# Side-chain changes in a minibinder for a Klebsiella S24 peptidase

Target, an S24 family peptidase from Klebsiella: MSTDRESDKNPSRTNPDVFRVDILDLSVSAGPGIVNQEFVEILRSVEYEPAEARHMFDGRKAENIRIINVRGDSMSGTIEPGDLLFVDISVKSFDGDGIYAFLYDDTAHVKRLQKMKDKLLVISDNKSYAPWEPIEKDEMNRVFVFGKVIGSMPQTYRKHG

Starting binder, 72 residues: QKFLSGEDLDEKDAIEIGKRMIKKYRENPGKPSLEQLLDALKMLAEFSSDDEKQREKNRKALEKLYKREALQ

This is the structural model for those sequences.
């Protein structure tokens, strides 16, 4: 009876403990023209059960996670075009070998970073891509780390029955 | 020498970085492409701060900057 009050936009609370994350379309093909095109669009919201979220995100806080889709194929073999990337934005600098979202000379990248003494290696897991020159210690100011990619997930649904 | 990490950015910082991105786009057509510029601006907008209110301010500022300066 009370659920028909129409007093709020959210007429009932189905599960207040779920881990809800918006999936953002950051890979929109650029073109001049459509006046009403949103700069950043939400593709959909996804809810994770609390226990699943703790397992998937290794105890990380939900507010530190951003989910984006990937456009390029430079990490193919590990992350395929169209996969969802789970990015921990509380990681503000290189904190060990792994996959990172970052700017280099103000251009955005998702690549594997690896420390080698005083150099930072930038690795495309797709072998068809030429290796980057290592980033030298005195070039680190050209790098702006957005966060660390803690996981990825394909979007393709496959029916098996 | 300063290393600009992924620390929280205010509107001024976000706009400064966005302007550099747009300048590179305008000065070197195709390097980056418009698509790459937009990707970079969107990532900057969404990863600029841990604070939701600051992120929204940065997003709006970058969107205005993109519409004003990149689409001309």
């Amino acid at each position: 009876m009370s659920t028909d009050r129409e007093s709020d936009k959210n007429p009932s609370r189905t599960n207040p403990d779920v881990f809800r994350v918006d999936i953002l379309d950051l890979s929109v093909s650029a073109g001049p023209g459509i006046v009403n095109q949103e700069f950043v669009e939400i593709l959909r919201s996804v809810e994770y059960e609390p226990a699943e979220a703790r397992h998937m995100f290794d105890g990380r806080k939900a507010e530190n996670i951003r989910i984006i889709n990937v456009r390029g194929d430079s990490m193919s073999g590990t992350i395929e075009p169209g996969d969802l990337l789970f990015v921990d934005i509380s990681v503000k600098s290189f904190d060990g070998d792994g996959i990172y979202a970052f700017l280099y000379d103000d251009t955005a990248h998702v690549k594997r970073l690896q420390k080698m003494k005083d150099k930072l290696l930038v690795i495309s897991d797709n072998k068809s891509y030429a290796p980057w020159e290592p980033i030298e210690k005195d070039e680190m100011n050209r790098v702006f780390v957005f966060g660390k990619v803690i996981g990825s997930m394909p979007q393709t649904y496959r029916k098996h029955g | 020498q300063k290393f600009l990490s992924g620390e929280d950015l205010d509107e001024k910082d976000a706009i400064e970085i966005g302007k550099r991105m747009i300048k590179k786009y305008r000065e070197n057509p195709g390097k980056p492409s418009l698509e790459q510029l937009l990707d970079a601006l969107k990532m900057l907008a969404e990863f600029s701060s841990d604070d939701e209110k600051q992120r929204e301010k940065n997003r709006k500022a970058l969107e205005k900057l993109y519409k004003r300066e990149a689409l001309q």

The site combines nonpolar strand residues of the target, including Ile68, Val87 and Phe146, with loops bearing Leu26, Phe39, Arg71 and Asp106. The binder meets it mainly through its second helix. All structures and binding outcomes here come from computation, not measurement.

Each step alters the current lead, initially the starting binder, and is compared with it. Changes always refer to binder residues.

## Step 1

What does Leu38→Ile + Leu41→Ala + Ser49→Pro do? Both leucines, in helix 2, rest on target Phe39, while loop residue Ser49 grazes target Ile89.

Result: The trio is predicted to impair binding. No reliable bound structure emerges, so neither the new contacts nor the responsible change can be identified.

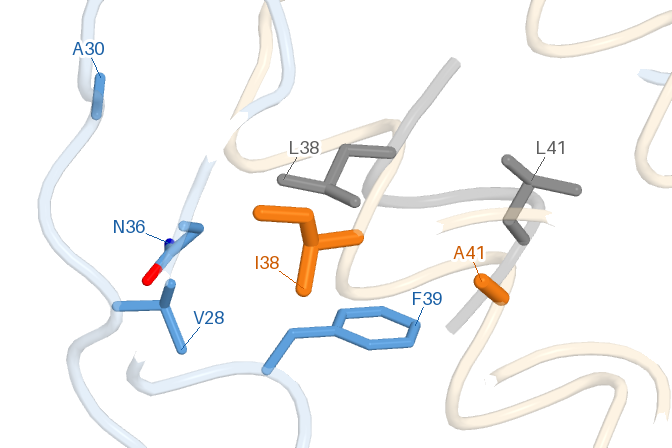
Leu38→Ile and Leu41→Ala near target Phe39, with old side chains gray, new ones orange and target residues blue. The close-ups each come from a single predicted structure, whose polar contacts are dashed; the discussion ignores those that don't recur across predictions.

## Step 2

Loop residue Leu4 brushes target Val143 and Phe144. How does Leu4→Ile fare?

Result: Predicted binding is about the same. Isoleucine settles against target Met140 and Val143, apparently an even trade between similar side chains.

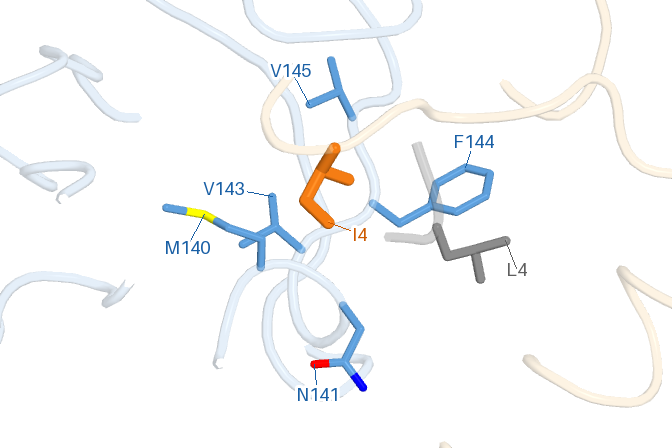
Leu4→Ile beside target Met140, Val143 and Phe144.

## Step 3

Leu62, in helix 3, leans on target Phe39. What follows from Leu62→Met?

Result: The variant is predicted to bind more weakly. Its placement is too uncertain to read contacts from, though flexible methionine may support the ring less well than leucine.

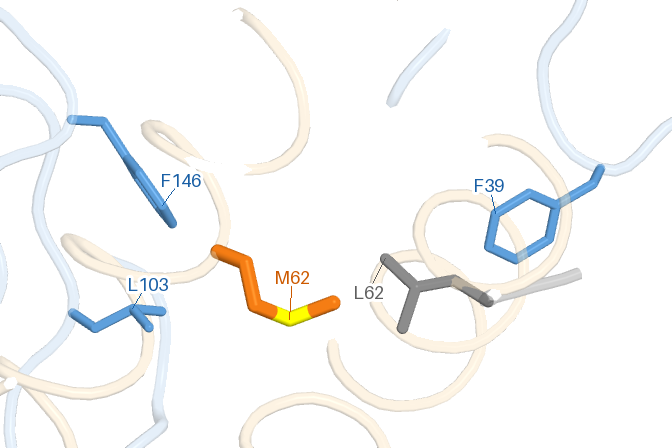
Leu62→Met with target Phe39, Leu103 and Phe146.

## Step 4

Asp39, in helix 2, forms a salt bridge with target Arg71. What is the effect of Asp39→Tyr?

Result: This change is expected to help, and it joins the current lead. Tyrosine packs against target Leu26 and Arg71 and hydrogen-bonds to the backbone of target Asn69. Binder Glu35 also loses its bridge to that arginine, so ring packing and a hydrogen bond seem to outweigh two charge pairs.

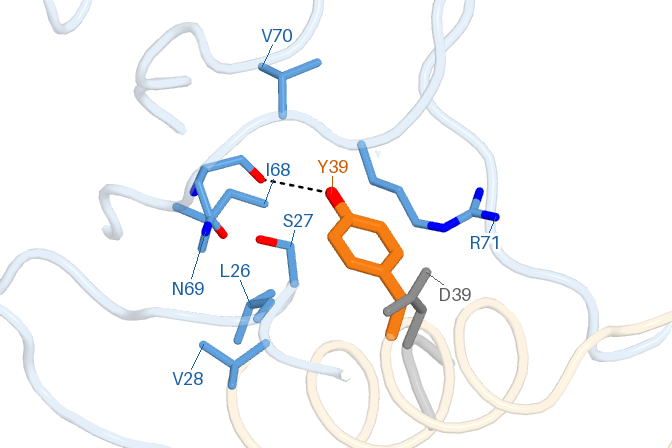
Asp39→Tyr among target Leu26, Asn69 and Arg71.

## Step 5

What happens with Leu41→Gly, at a helix 2 position lying against target Phe39?

Result: Much weaker binding is predicted. Glycine scarcely reaches the ring, and binder Tyr39 loses its hydrogen bond to target Asn69. Removing the side chain probably costs both nonpolar contact and helix stability.

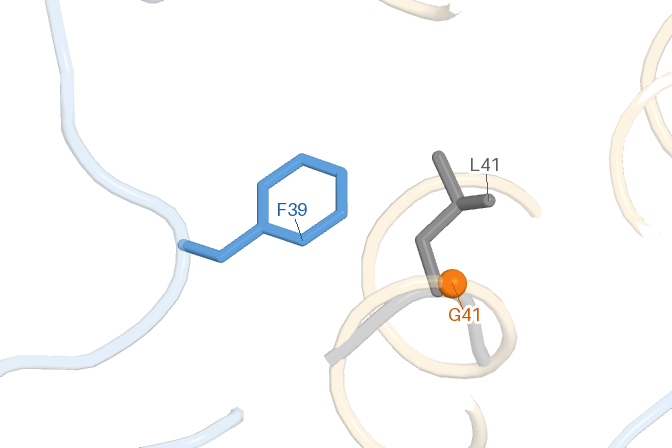
Leu41→Gly next to target Phe39.

## Step 6

Met43, also in helix 2, sits on target Phe146. How does Met43→Phe compare?

Result: It is predicted to be harmful. The ring reaches target Ala101, Leu103 and Ala108 as well as Phe146, but binder Tyr39 loses its hydrogen bond, and binder Leu44 and Glu46 lose packing. A rigid ring may gain its contacts by displacing its neighbors.

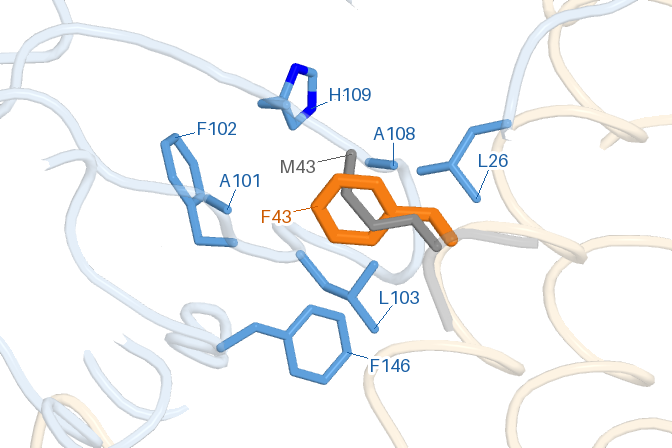
Met43→Phe among target Ala101, Leu103, Ala108 and Phe146.

## Step 7

What comes of Leu4→Glu + Tyr39→Ala + Met43→Ile? Leu4 skims the target around Asn141, Tyr39 engages target Leu26, Asn69 and Arg71, and Met43 meets target Phe146.

Result: The combination is expected to hurt badly. Glu4 makes only slight contact, Ala39 just grazes target Leu26, and Ile43 packs against target Leu26, Leu103 and Phe146. Losing the tyrosine is a plausible cause, given step 4, but the three effects cannot be separated.

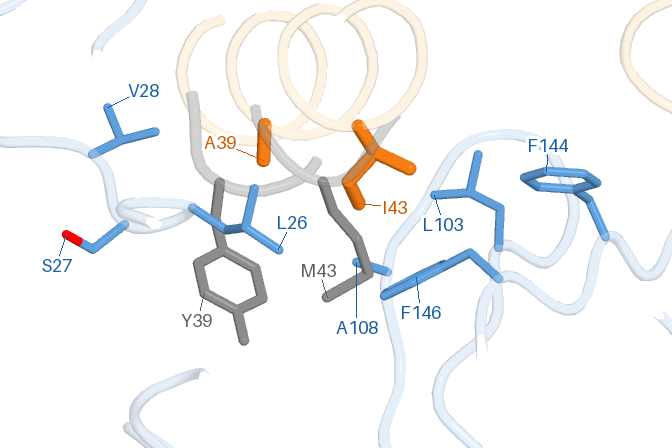
Met43→Ile and Tyr39→Ala near target Leu26, Leu103 and Phe146.

## Step 8

Glu63, in helix 3, touches target Phe39 and lies near the like-charged target Glu38. What does Glu63→Asp do?

Result: The change is predicted to be harmless but brings no gain. Aspartate keeps the ring contact and avoids the close charge, and binder Glu35 regains its bridge to target Arg71. These charge interactions evidently count for little.

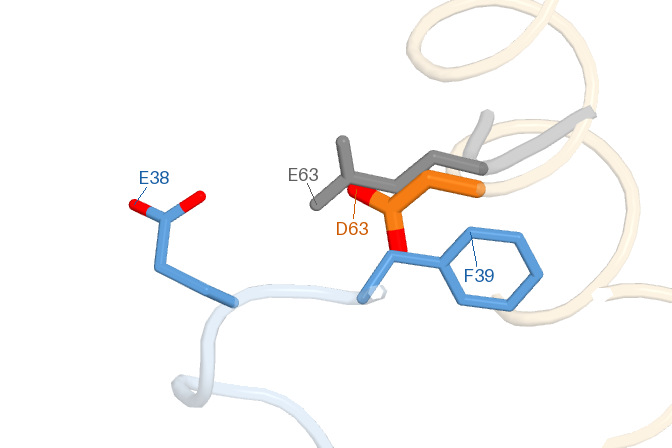
Glu63→Asp beside target Glu38 and Phe39.

## Step 9

Leu34, in helix 2, has no consistent target contact. How does Leu34→Ile fare?

Result: Predicted binding barely moves. Isoleucine finds no lasting partner either, which probably explains the indifference.

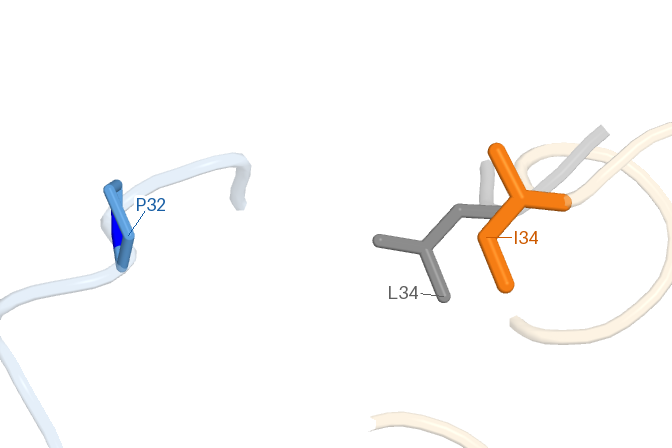
Leu34→Ile with target Pro32.

## Step 10

Neighboring Glu35 only brushes target Ser29 and Arg71. What follows from Glu35→Gln?

Result: The variant is predicted to bind about as tightly as the current lead. Glutamine lightly touches target Val28 and Arg71, suggesting that the negative charge contributes little here.

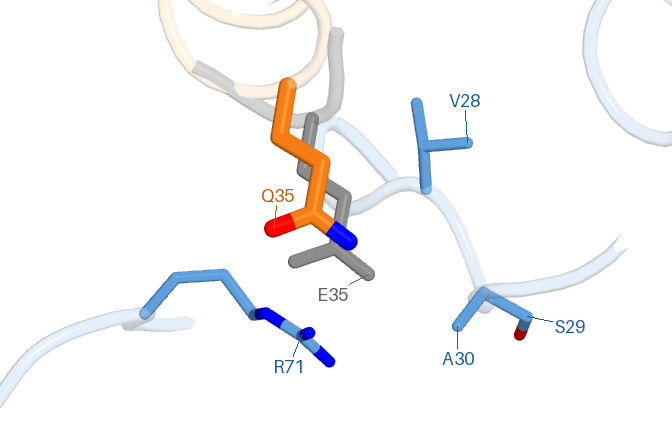
Glu35→Gln near target Val28, Ser29 and Arg71.

## Step 11

Ala40, in helix 2, makes faint contact with target Ala108. What is the effect of Ala40→Ser?

Result: Serine is predicted to improve binding and is carried forward. It hydrogen-bonds to the backbone of target Ala108, likely because a small hydroxyl fits this close approach. Binder Leu34 and Leu38 also gain packing on target Ile34, although a few contacts elsewhere disappear.

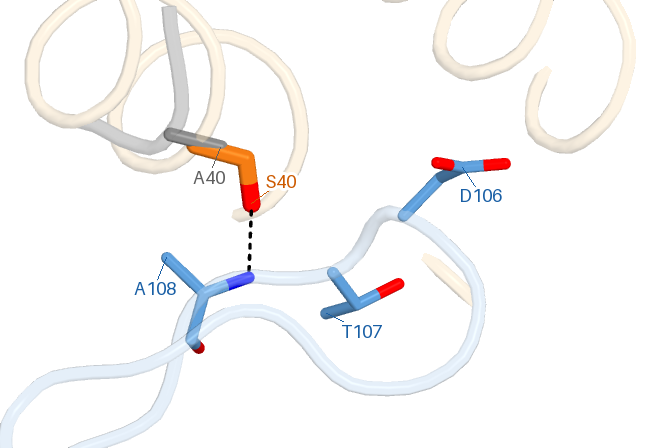
Ala40→Ser beside target Asp106, Thr107 and Ala108.

## Step 12

What does Leu4→Asn + Leu41→Phe + Glu63→Lys do? Leu4 now rests on target Asn141 and Leu41 on target Phe39. Glu63 packs against target Glu38 and Phe39, hydrogen-bonding to the latter's backbone.

Result: Together they leave predicted binding roughly unchanged. Asn4 and Phe41 keep their predecessors' partners, while Lys63 trades the hydrogen bond for a salt bridge with target Glu38. Position 41 seems to accept another large nonpolar residue, though gains and losses could be cancelling.

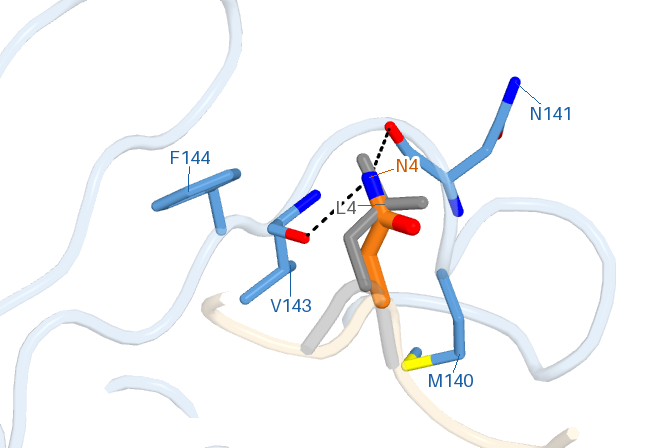
Leu4→Asn near target Met140, Asn141 and Val143.

## Step 13

Loop residue Glu7 grazes target Phe144. In helix 2, Glu46 touches target Leu24, and Phe47 nestles among target Arg66, Ile68, Val87, Ile89 and Phe146. How does Glu7→Asp + Glu46→Asp + Phe47→Tyr compare?

Result: The set is predicted to impair binding severely. Asp7 stays peripheral, and Asp46 lies against the like-charged target Glu41. Tyr47 touches target Leu24, Ile89 and Phe146 but loses the other three partners. A hydroxyl in a largely nonpolar pocket and charge repulsion could both contribute, but neither is tested alone.

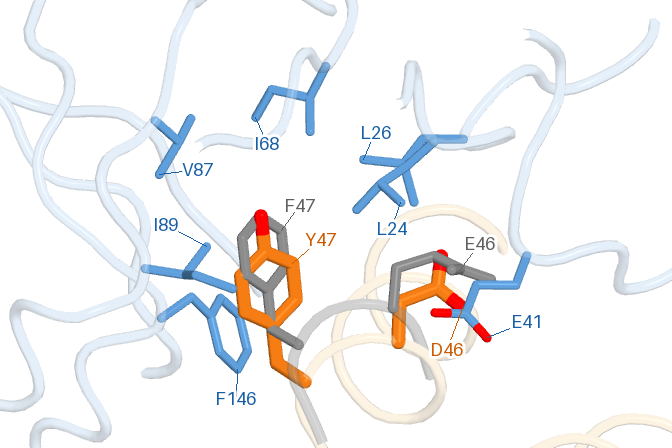
Phe47→Tyr and Glu46→Asp with target Leu24, Glu41, Ile89 and Phe146.

## Step 14

What happens with Phe3→His + Leu4→Met + Asp8→Asn in the binder's opening loop? Phe3 skims target Met140 and Val143, Leu4 meets target Asn141, and Asp8 has no regular partner.

Result: This variant is predicted to bind more tightly and becomes the current lead. His3 and Met4 only brush the target around Asn141, and Asn8 grazes target Lys92. Such light contacts do not explain the gain, and no single change can be credited.

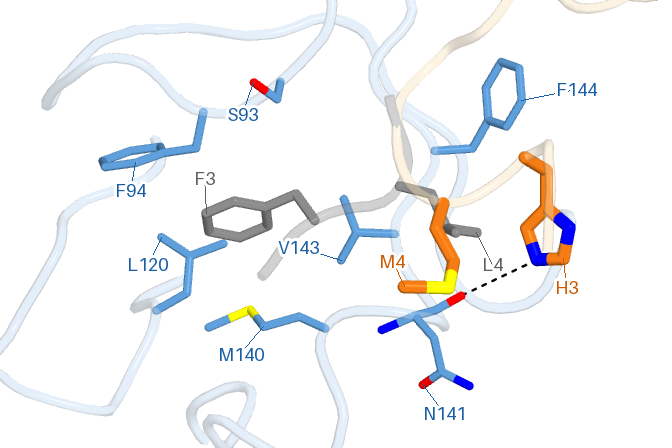
Leu4→Met and Phe3→His near target Asn141, Val143 and Phe144.

## Step 15

Arg20, in helix 1, packs against target Asp106 and forms a salt bridge with it. What comes of Arg20→Tyr?

Result: No real difference in binding is predicted. Tyrosine lies against target Asp105 and Asp106, while binder Lys24 loses its hydrogen bonds to target Asp105 and Thr107. New packing may offset the lost polar interactions.

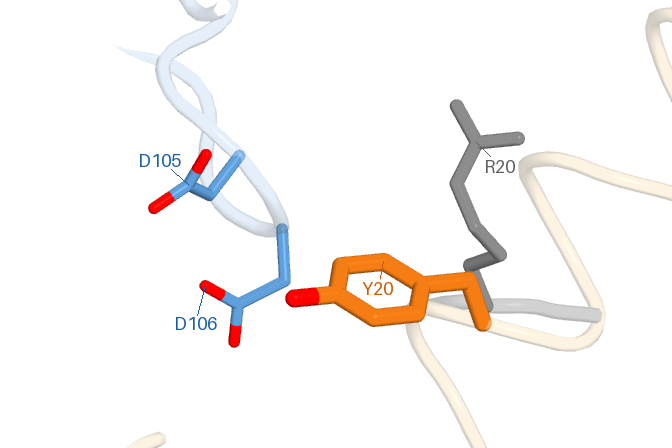
Arg20→Tyr beside target Asp105 and Asp106.

## Step 16

Lys42, in helix 2, lies along target Leu26 and Phe39 and hydrogen-bonds to target Gln37 and the backbones of target Ser27 and Glu38. What does Lys42→Thr do?

Result: It is expected to hurt greatly. Threonine touches only target Val40, and binder Leu34, Glu35 and Leu38 lose packing too. It is probably too short to replace lysine, whose chain covers nonpolar surface while its amine reaches several hydrogen-bond acceptors.

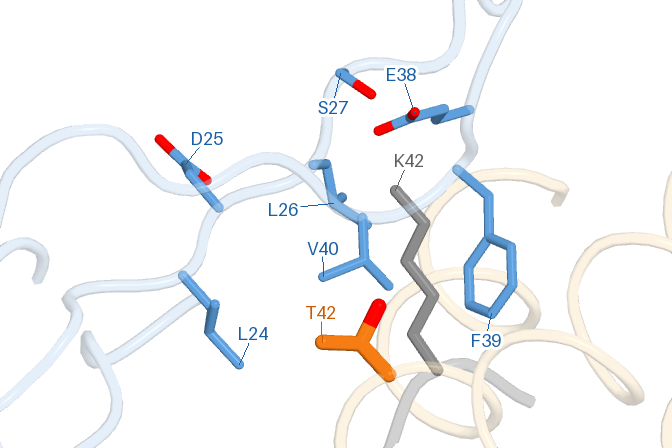
Lys42→Thr among target Leu26, Ser27, Glu38, Phe39 and Val40.

## What this target wants from a binder

The best design comes from step 14 and carries Phe3→His + Leu4→Met + Asp8→Asn + Asp39→Tyr + Ala40→Ser. It is predicted to bind much more tightly than the starting binder, with a confidently modelled interface.

Final binder: QKHMSGENLDEKDAIEIGKRMIKKYRENPGKPSLEQLLYSLKMLAEFSSDDEKQREKNRKALEKLYKREALQ

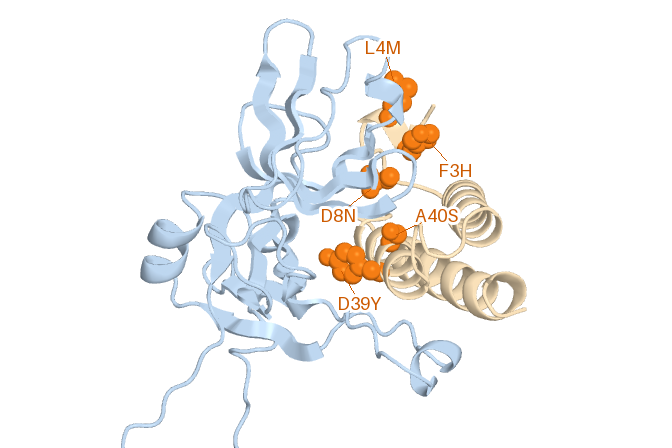
The final complex, with the target pale blue, the binder pale orange and side chains that differ from the start as orange spheres.

The predictions favor an interface carried by binder helix 2. They prefer tyrosine at position 39 against target Leu26 and Arg71, a small hydroxyl at 40 for the backbone of target Ala108, and a long lysine at 42 for packing and hydrogen bonds. Flexible methionine is preferred to phenylalanine at 43. Target Phe39 appears to want substantial nonpolar neighbors, such as the binder's leucines at 38, 41 and 62. Binder Phe47 fills the pocket around target Ile68, Val87 and Phe146, although its importance is never isolated.

The changes tried at binder positions 20, 34, 35 and 63 make little predicted difference, and the opening loop's gain remains unexplained. The predictions argue against stripping the side chain from 41, shortening 42 to threonine, placing methionine at 62 or combining Asp46 with Tyr47. Overall, they favor well-fitted packing and hydrogen bonds to the target's backbone over added bulk or salt bridges.